Scientist: The target is a YhcH/YjgK/YiaL family protein from Gammaproteobacteria: MIAGNLDTLKLATLPDALWAILSAPGMSLAELNALPEGRYQPEGAEWFYNIGTVNTAPRATRHTEFHSNYLDIQLILEGEEIIGYGLNDVHGQPATERKPDLYILDNPEVPHQIHLRAGDFVTFYPGEAHQALCAINDNPAPVKKAVFKIPVTLL

The starting binder is a nanobody: QVQLVESGGGSVQAGGSLRLSCAASGRDFSKYNFAWFRQAPGKERENVAVILGRNGSTYYAESVKGRFTISRDNAKNTVYLQMNSLKPEDTAVYYCAANPPKQGGIDDPDFVPYWGQGTQVTVSS

Predicted complex (target, then binder):
């Protein structure tokens, strides 16, 4: 798990593959915010990203997930989000695959949290549990995000 | 397995009230989380209210706060949505939803395992 901000990207000390993605032309906060919502995949890239607006919800109502084949970069474009997370690899814990490469933990333990604002991002490697879309003070609000999916084979 | 059956929908004038009921079948009713969702024509299904099984905590969408109340009666295995001060924008099909306490995701329709058939609420101006 790596956290940082687009305006100070070098402070995050990203691996080369992730640095190349977030430092590319068109990846500023202003440029990403100007794009229509939807799915984007640069020509020839095996990674892609989705830009969308969703509502946060009280943390106690949120599920906790992990992935096996993709790394997530979760970037806030507008609004705020709390993400609950753990630092352990959760592969082998009881989980249900609810969508392709999306596993929901049956009894999650995510003792940490991070509060993200516009320009902030966090990475979740395969096996890193995360409880996304948690509301600030349990008050639901819209948050606009870019979520990058990077195949583990690129790392 | 949980089966959910909604009732109490209908037509009402703006400013009126309705009470929706959700009869639940299956074991461990008191442990399950319940929610009400609604879907207006051409819109996505949205969470309206949640009641958690473990501690009875309730949560509401901002659009209904102060007007709607979710409650449960464990003796009758029934969840209610009391809807007061109804507005035309409350017109929708209302769905009861449930999940077990361990999984989370009662707020997100993509991750809810148990749904009722829905009941229509129509609010005229």
């Amino acid at each position: 798990m790596i956290a940082g901000n687009l305006d100070t990207l070098k402070l995050a000390t990203l691996p080369d593959a992730l640095w190349a993605i977030l430092s590319a032309p068109g990846m500023s906060l202003a440029e990403l915010n100007a794009l229509p919502e939807g799915r984007y995949q640069p020509e020839g890239a095996e990674w892609f990203y989705n830009i969308g607006t969703v509502n946060t919800a009280p943390r106690a109502t949120r599920h906790t997930e992990f992935h096996s084949n993709y790394l997530d970069i979760q970037l806030i474009l507008e609004g705020e989000e709390i993400i609950g997370y753990g630092l352990n690899d959760v592969h082998g814990q009881p989980a249900t695959e609810r969508k392709p490469d999306l596993y929901i933990l049956d009894n999650p333990e995510v003792p940490h949290q991070i509060h993200l604002r516009a320009g902030d991002f966090v990475t979740f490697y395969p096996g890193e549990a995360h409880q996304a879309l948690c509301a600030i003070n349990d008050n639901p609000a819209p948050v606009k995000k870019a979520v990058f999916k990077i195949p583990v084979t690129l790392l | 397995q949980v089966q959910l059956v909604e009732s109490g929908g209908g037509s009402v004038q703006a400013g009126g009230s309705l009470r929706l009921s959700c009869a639940a079948s299956g074991r461990d009713f008191s442990k399950y989380n319940f929610a009400w969702f609604r879907q207006a024509p051409g819109k996505e299904r949205e969470n309206v209210a949640v009641i958690l099984g473990r501690n009875g905590s309730t949560y509401y969408a901002e659009s209904v706060k102060g007007r709607f109340t979710i409650s449960r009666d464990n003796a009758k295995n029934t969840v209610y949505l009391q809807m007061n001060s109804l507005k035309p924008e409350d017109t929708a099909v209302y769905y009861c939803a449930a999940n077990p306490p361990k999984q989370g995701g009662i707020d997100d329709p993509d991750f809810v395992p148990y749904w009722g058939q829905g009941t229509q609420v129509t609010v005229s101006s």

How does it sit?

Colleague: Every structure and binding effect here is computed, not measured. With each chain numbered sequentially, CDR3 does most of the work. Its G105 and I106 form backbone hydrogen bonds with the target's helical T61. Its D107 and D108 form salt bridges with target R62, and its D110 with K99, while F111 rests against target H63, R98, L102 and I104. From CDR2, V50 touches target T61, and Y59 lies against P58, T61 and D138.

Scientist: Can the L52→M+V112→T variant out-bind the starting design?

Colleague: No, it is predicted to fall far short. Binder L52 only grazes target A60 and T61, and V112 grazes R98, yet the variant finds no reliable placement. Such faint contacts don't explain the loss.

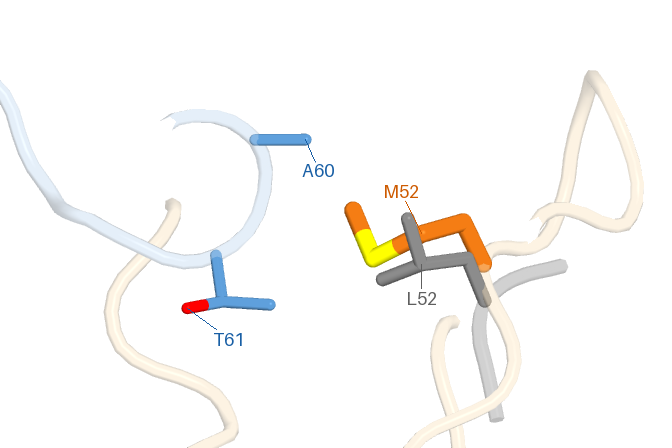
L52→M near target A60 and T61, with the old side chain gray, the new one orange and target residues blue. Here and below, any dashes link polar atoms that lie close in one sampled model; the description keeps to bonds found in a majority of the models.

Scientist: What does Q103→R+D110→E do to target engagement?

Colleague: It probably strengthens it, making this the working design. Binder Q103 hardly touched the target. Arginine hydrogen-bonds to T96, lies against I104 and holds D106 through both a salt bridge and a backbone hydrogen bond. The longer E110 keeps its bonds to target R98 and K99 and adds packing against K99, although binder D107 loses a hydrogen bond to T61. Either mutation could be responsible.

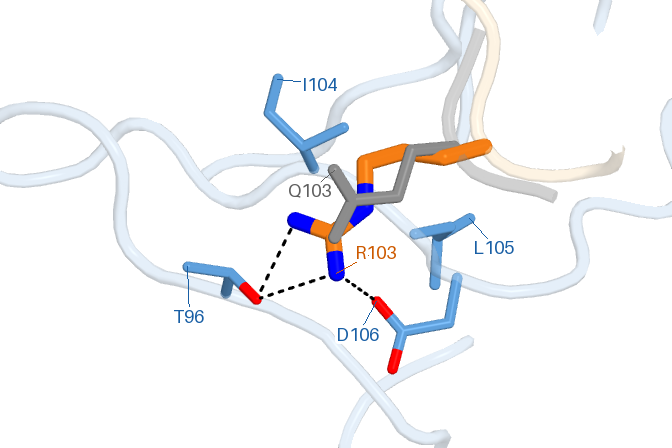
Q103→R beside target T96, I104, L105 and D106.

Scientist: Does R103→Y+F111→Y retain less affinity than the working design?

Colleague: Yes, far less is predicted. Y103 gives up arginine's contacts and leans on target R98 instead. Y111 trades target L102 for K99, and binder E110 loses its backbone bond to R98. Removing the positive charge opposite target D106 plausibly contributes.

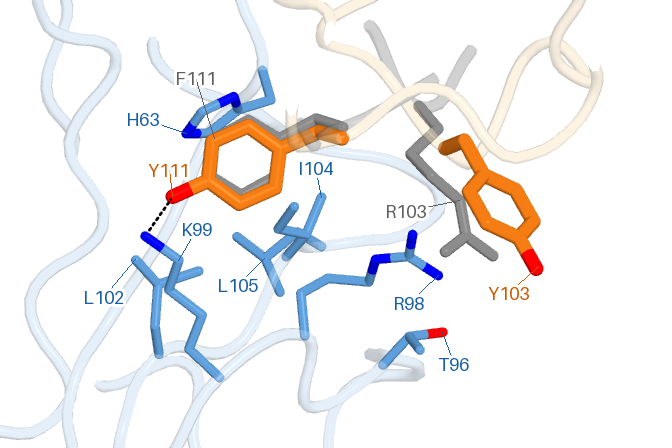
R103→Y+F111→Y among target H63, T96, R98, K99, L102 and I104.

Scientist: Can D108→L+F111→H outdo the working design?

Colleague: No, its predicted binding is much weaker, with no dependable pose. Binder D108 by now only brushes target R62. Histidine is smaller and more polar than phenylalanine, so it may suit the oily target L102 and I104 poorly, but the mutations can't be separated.

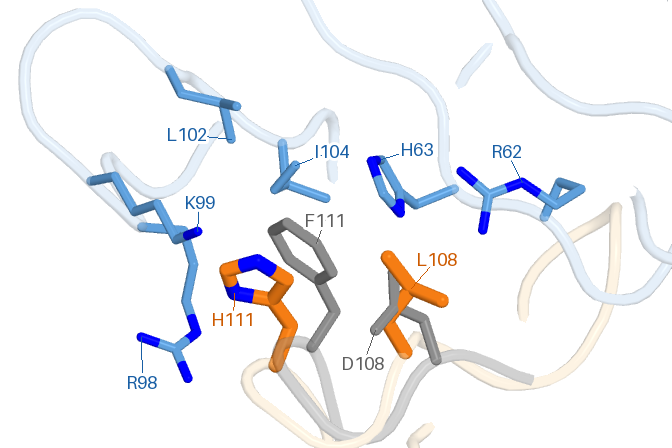
F111→H+D108→L laid onto the earlier pose, near target R62, H63, L102 and I104.

Scientist: What would you predict for G105→F+E110→Y?

Colleague: Much weaker engagement, without a convincing complex. Binder G105 brings its backbone against target T61, where a ring may not fit, and tyrosine cannot replace E110's salt bridge to target K99.

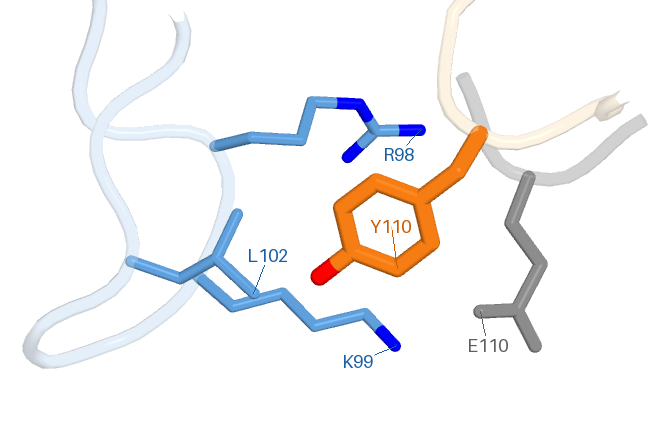
E110→Y laid onto the earlier pose, beside target R98, K99 and L102.

Scientist: Does R103→K+F111→Y give up affinity?

Colleague: No, it is predicted to retain about the same, so the working design stays. Lysine keeps the hydrogen bond to target T96 and the salt bridge to D106, while Y111 touches the same residues as phenylalanine. Since Y111 is tolerated here, the earlier loss probably came mainly from Y103.

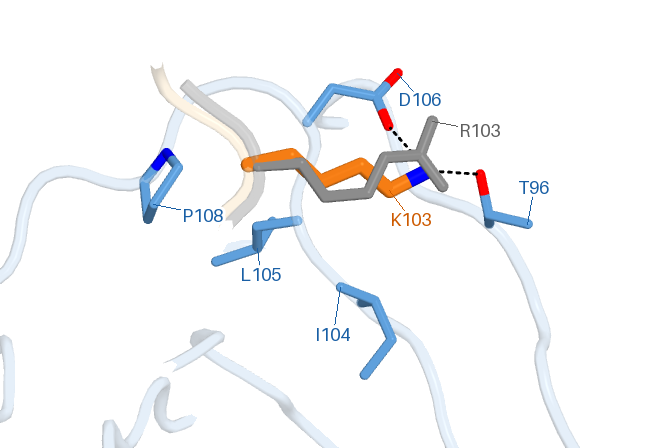
R103→K beside target T96, I104 and D106.

Scientist: Can I106→V+F111→T bind more tightly?

Colleague: No, it falls far behind in the prediction and has no trustworthy placement. Both side chains shrink. Valine offers less surface to target T61, and threonine probably cannot span the patch from H63 to I104 as the ring does.

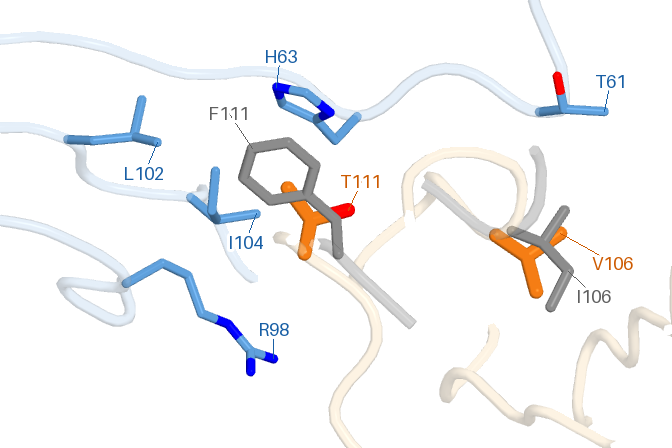
F111→T+I106→V near target T61, H63, R98, L102 and I104.

Scientist: How should Y59→L+K102→T affect engagement?

Colleague: Expect a large drop, with no settled pose. Binder Y59 covers target P58, T61 and D138, and binder K102 reaches N107. The shorter replacements could lose either set of contacts.

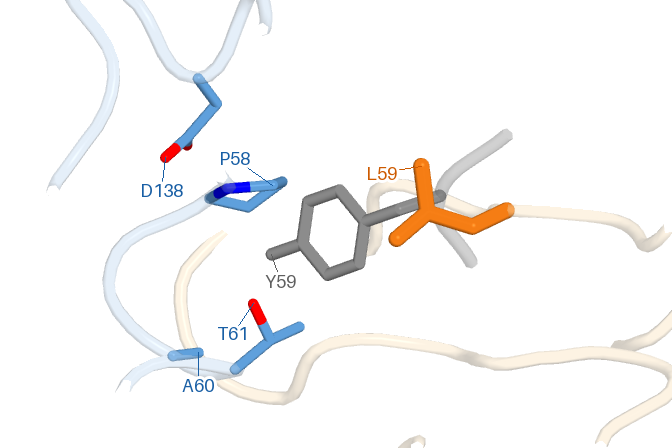
Y59→L beside target P58, A60, T61 and D138.

Scientist: Is less affinity left after R103→N+G104→H?

Colleague: Yes, less is predicted. Binder H104 gains contact with target H63, which glycine only skimmed, but the short, neutral N103 barely reaches T96 and loses the bonds to D106. That again suggests position 103 needs length and positive charge.

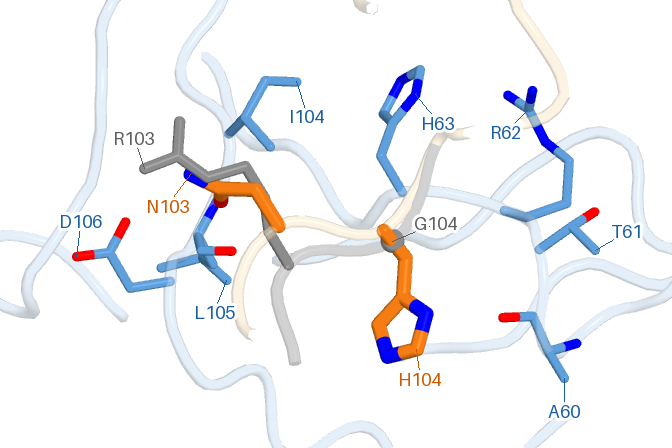
R103→N+G104→H near target T61, R62, H63, I104 and D106.

Scientist: Can Y59→G+D107→N beat the working design?

Colleague: No, it is computed to be far weaker and cannot be placed reliably. Glycine removes the ring lying on target P58, and asparagine removes the charge paired with target R62. Either might be costly.

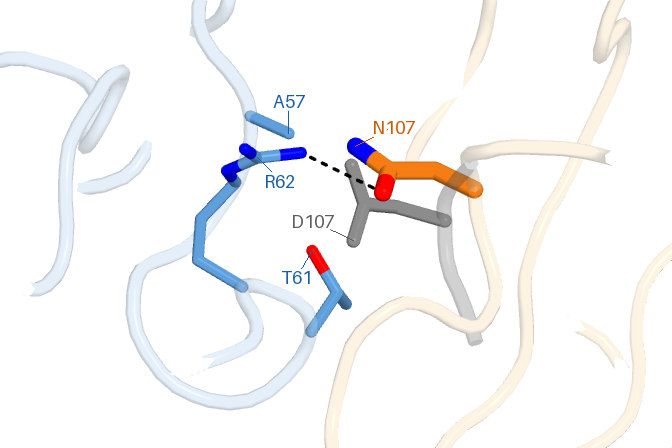
D107→N beside target A57, T61 and R62.

Scientist: What is the forecast for I106→V+F111→Q?

Colleague: Probably much weaker engagement, with no credible pose. Glutamine is longer than threonine but still polar, with no flat face for target L102 and I104. Both variants carry V106, though, so position 111 can't take all the blame.

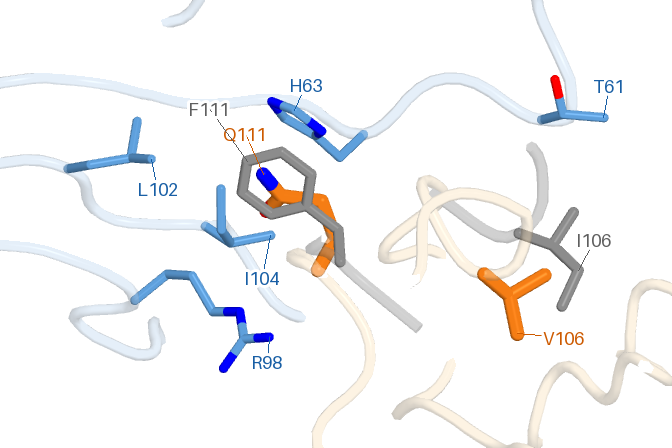
F111→Q+I106→V near target T61, H63, R98, L102 and I104.

Scientist: Does V50→Y+E110→W hold less affinity?

Colleague: Yes, much less in the prediction, and its placement is uncertain. Tyrosine may crowd target T61, which the compact valine touches, and tryptophan forfeits the charge pairing with target K99.

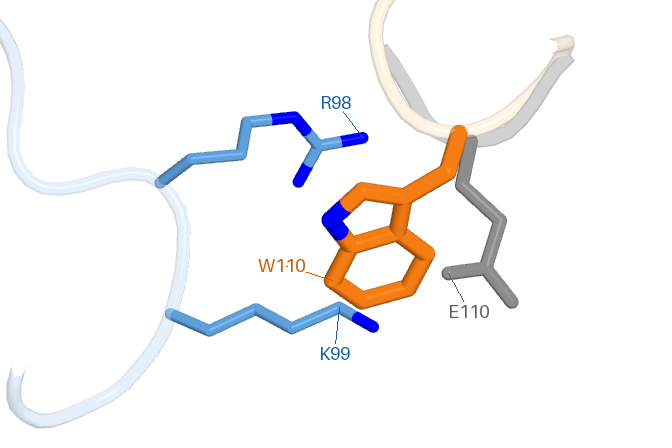
E110→W laid onto the earlier pose, beside target R98 and K99.

Scientist: Can Y59→H+F111→V out-bind the working design?

Colleague: No, it is predicted to trail badly. H59 keeps only target P58, and V111 keeps H63 and I104 but loses R98 and L102. Binder R103 also loses its salt bridge to D106. Smaller side chains seem to loosen the wider interface.

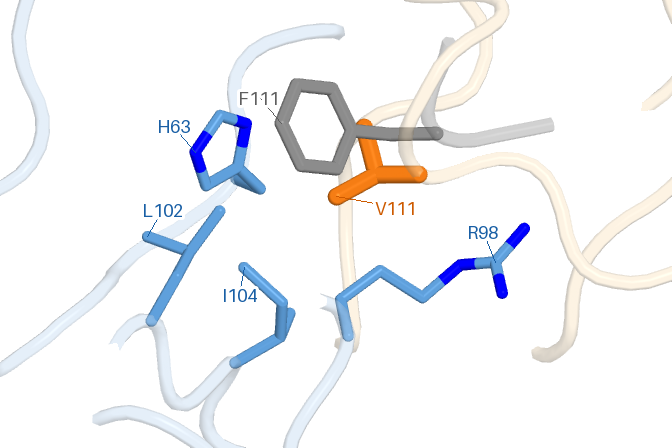
F111→V among target H63, R98, L102 and I104.

Scientist: What do you expect from G104→N+P113→D?

Colleague: Probably stronger engagement, and it becomes the working design. Binder N104 settles against target T61 and R62, hydrogen-bonding to R62's backbone. D113 forms a salt bridge with target R98, where proline had no lasting contact, and binder Y59 gains A60. Both mutations add polar partners, so they may share the credit.

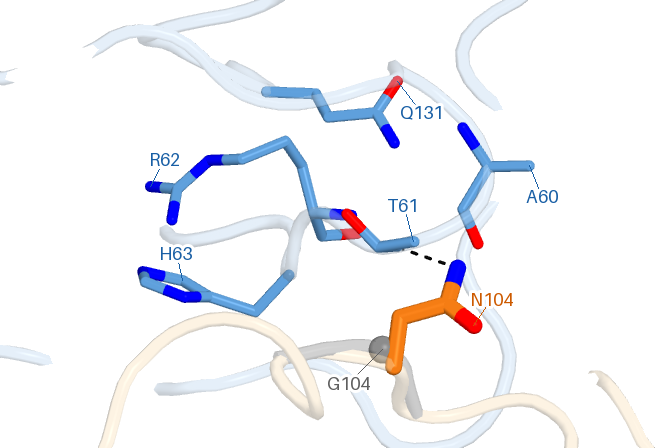
G104→N beside target A60, T61, R62 and H63.

Scientist: Does S57→K+N99→T+P101→A retain less affinity?

Colleague: No, it is predicted to hold more, and all three carry forward. Binder K57 forms a salt bridge with target D138, where serine made no steady contact, and binder F111 gains a backbone hydrogen bond to R98. Binder positions 99 and 101 have no stable target contact before or after. They might shape the loop, so lysine alone can't be credited.

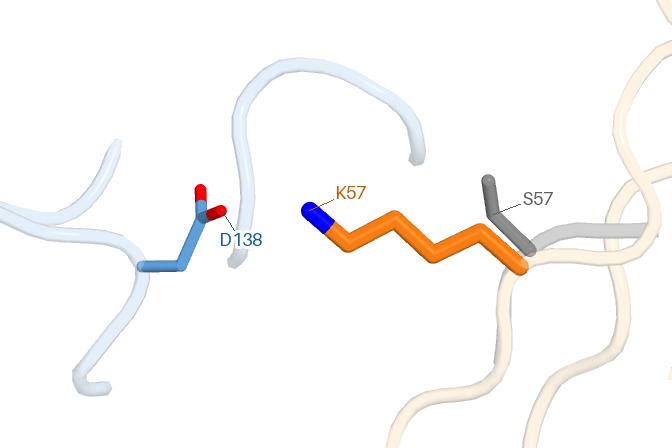
S57→K beside target D138.

Scientist: Which design is best overall?

Colleague: That one, combining Q103→R+D110→E, G104→N+P113→D and S57→K+N99→T+P101→A. It has a confidently modelled interface and is predicted to bind far better than the start: QVQLVESGGGSVQAGGSLRLSCAASGRDFSKYNFAWFRQAPGKERENVAVILGRNGKTYYAESVKGRFTISRDNAKNTVYLQMNSLKPEDTAVYYCAATPAKRNGIDDPEFVDYWGQGTQVTVSS

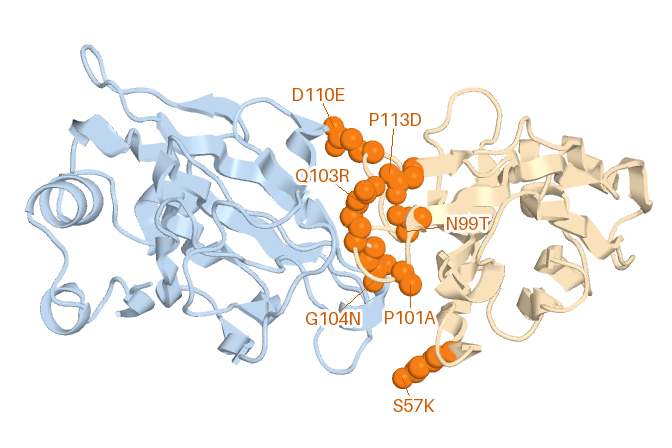
The whole final complex, with the target pale blue, the binder pale orange and side chains that differ from the start as orange spheres.

Scientist: So what does this target want from a binder?

Colleague: The predictions favor complementary charges around aromatic packing. On the binder, that means arginine or lysine at 103 for target D106, lysine at 57 for D138, and acids at 107, 110 and 113 for R62, K99 and R98. They favor phenylalanine or tyrosine at 111, against target H63, R98, L102 and I104, and tyrosine at 59 over P58. Around target T61, they favor V50, N104 and the backbone bonds of G105 and I106.

They argue against shrinking either aromatic, neutralizing those charges or adding bulk at binder 50 and 105. Mutations always came in groups, so each single-position preference remains an inference.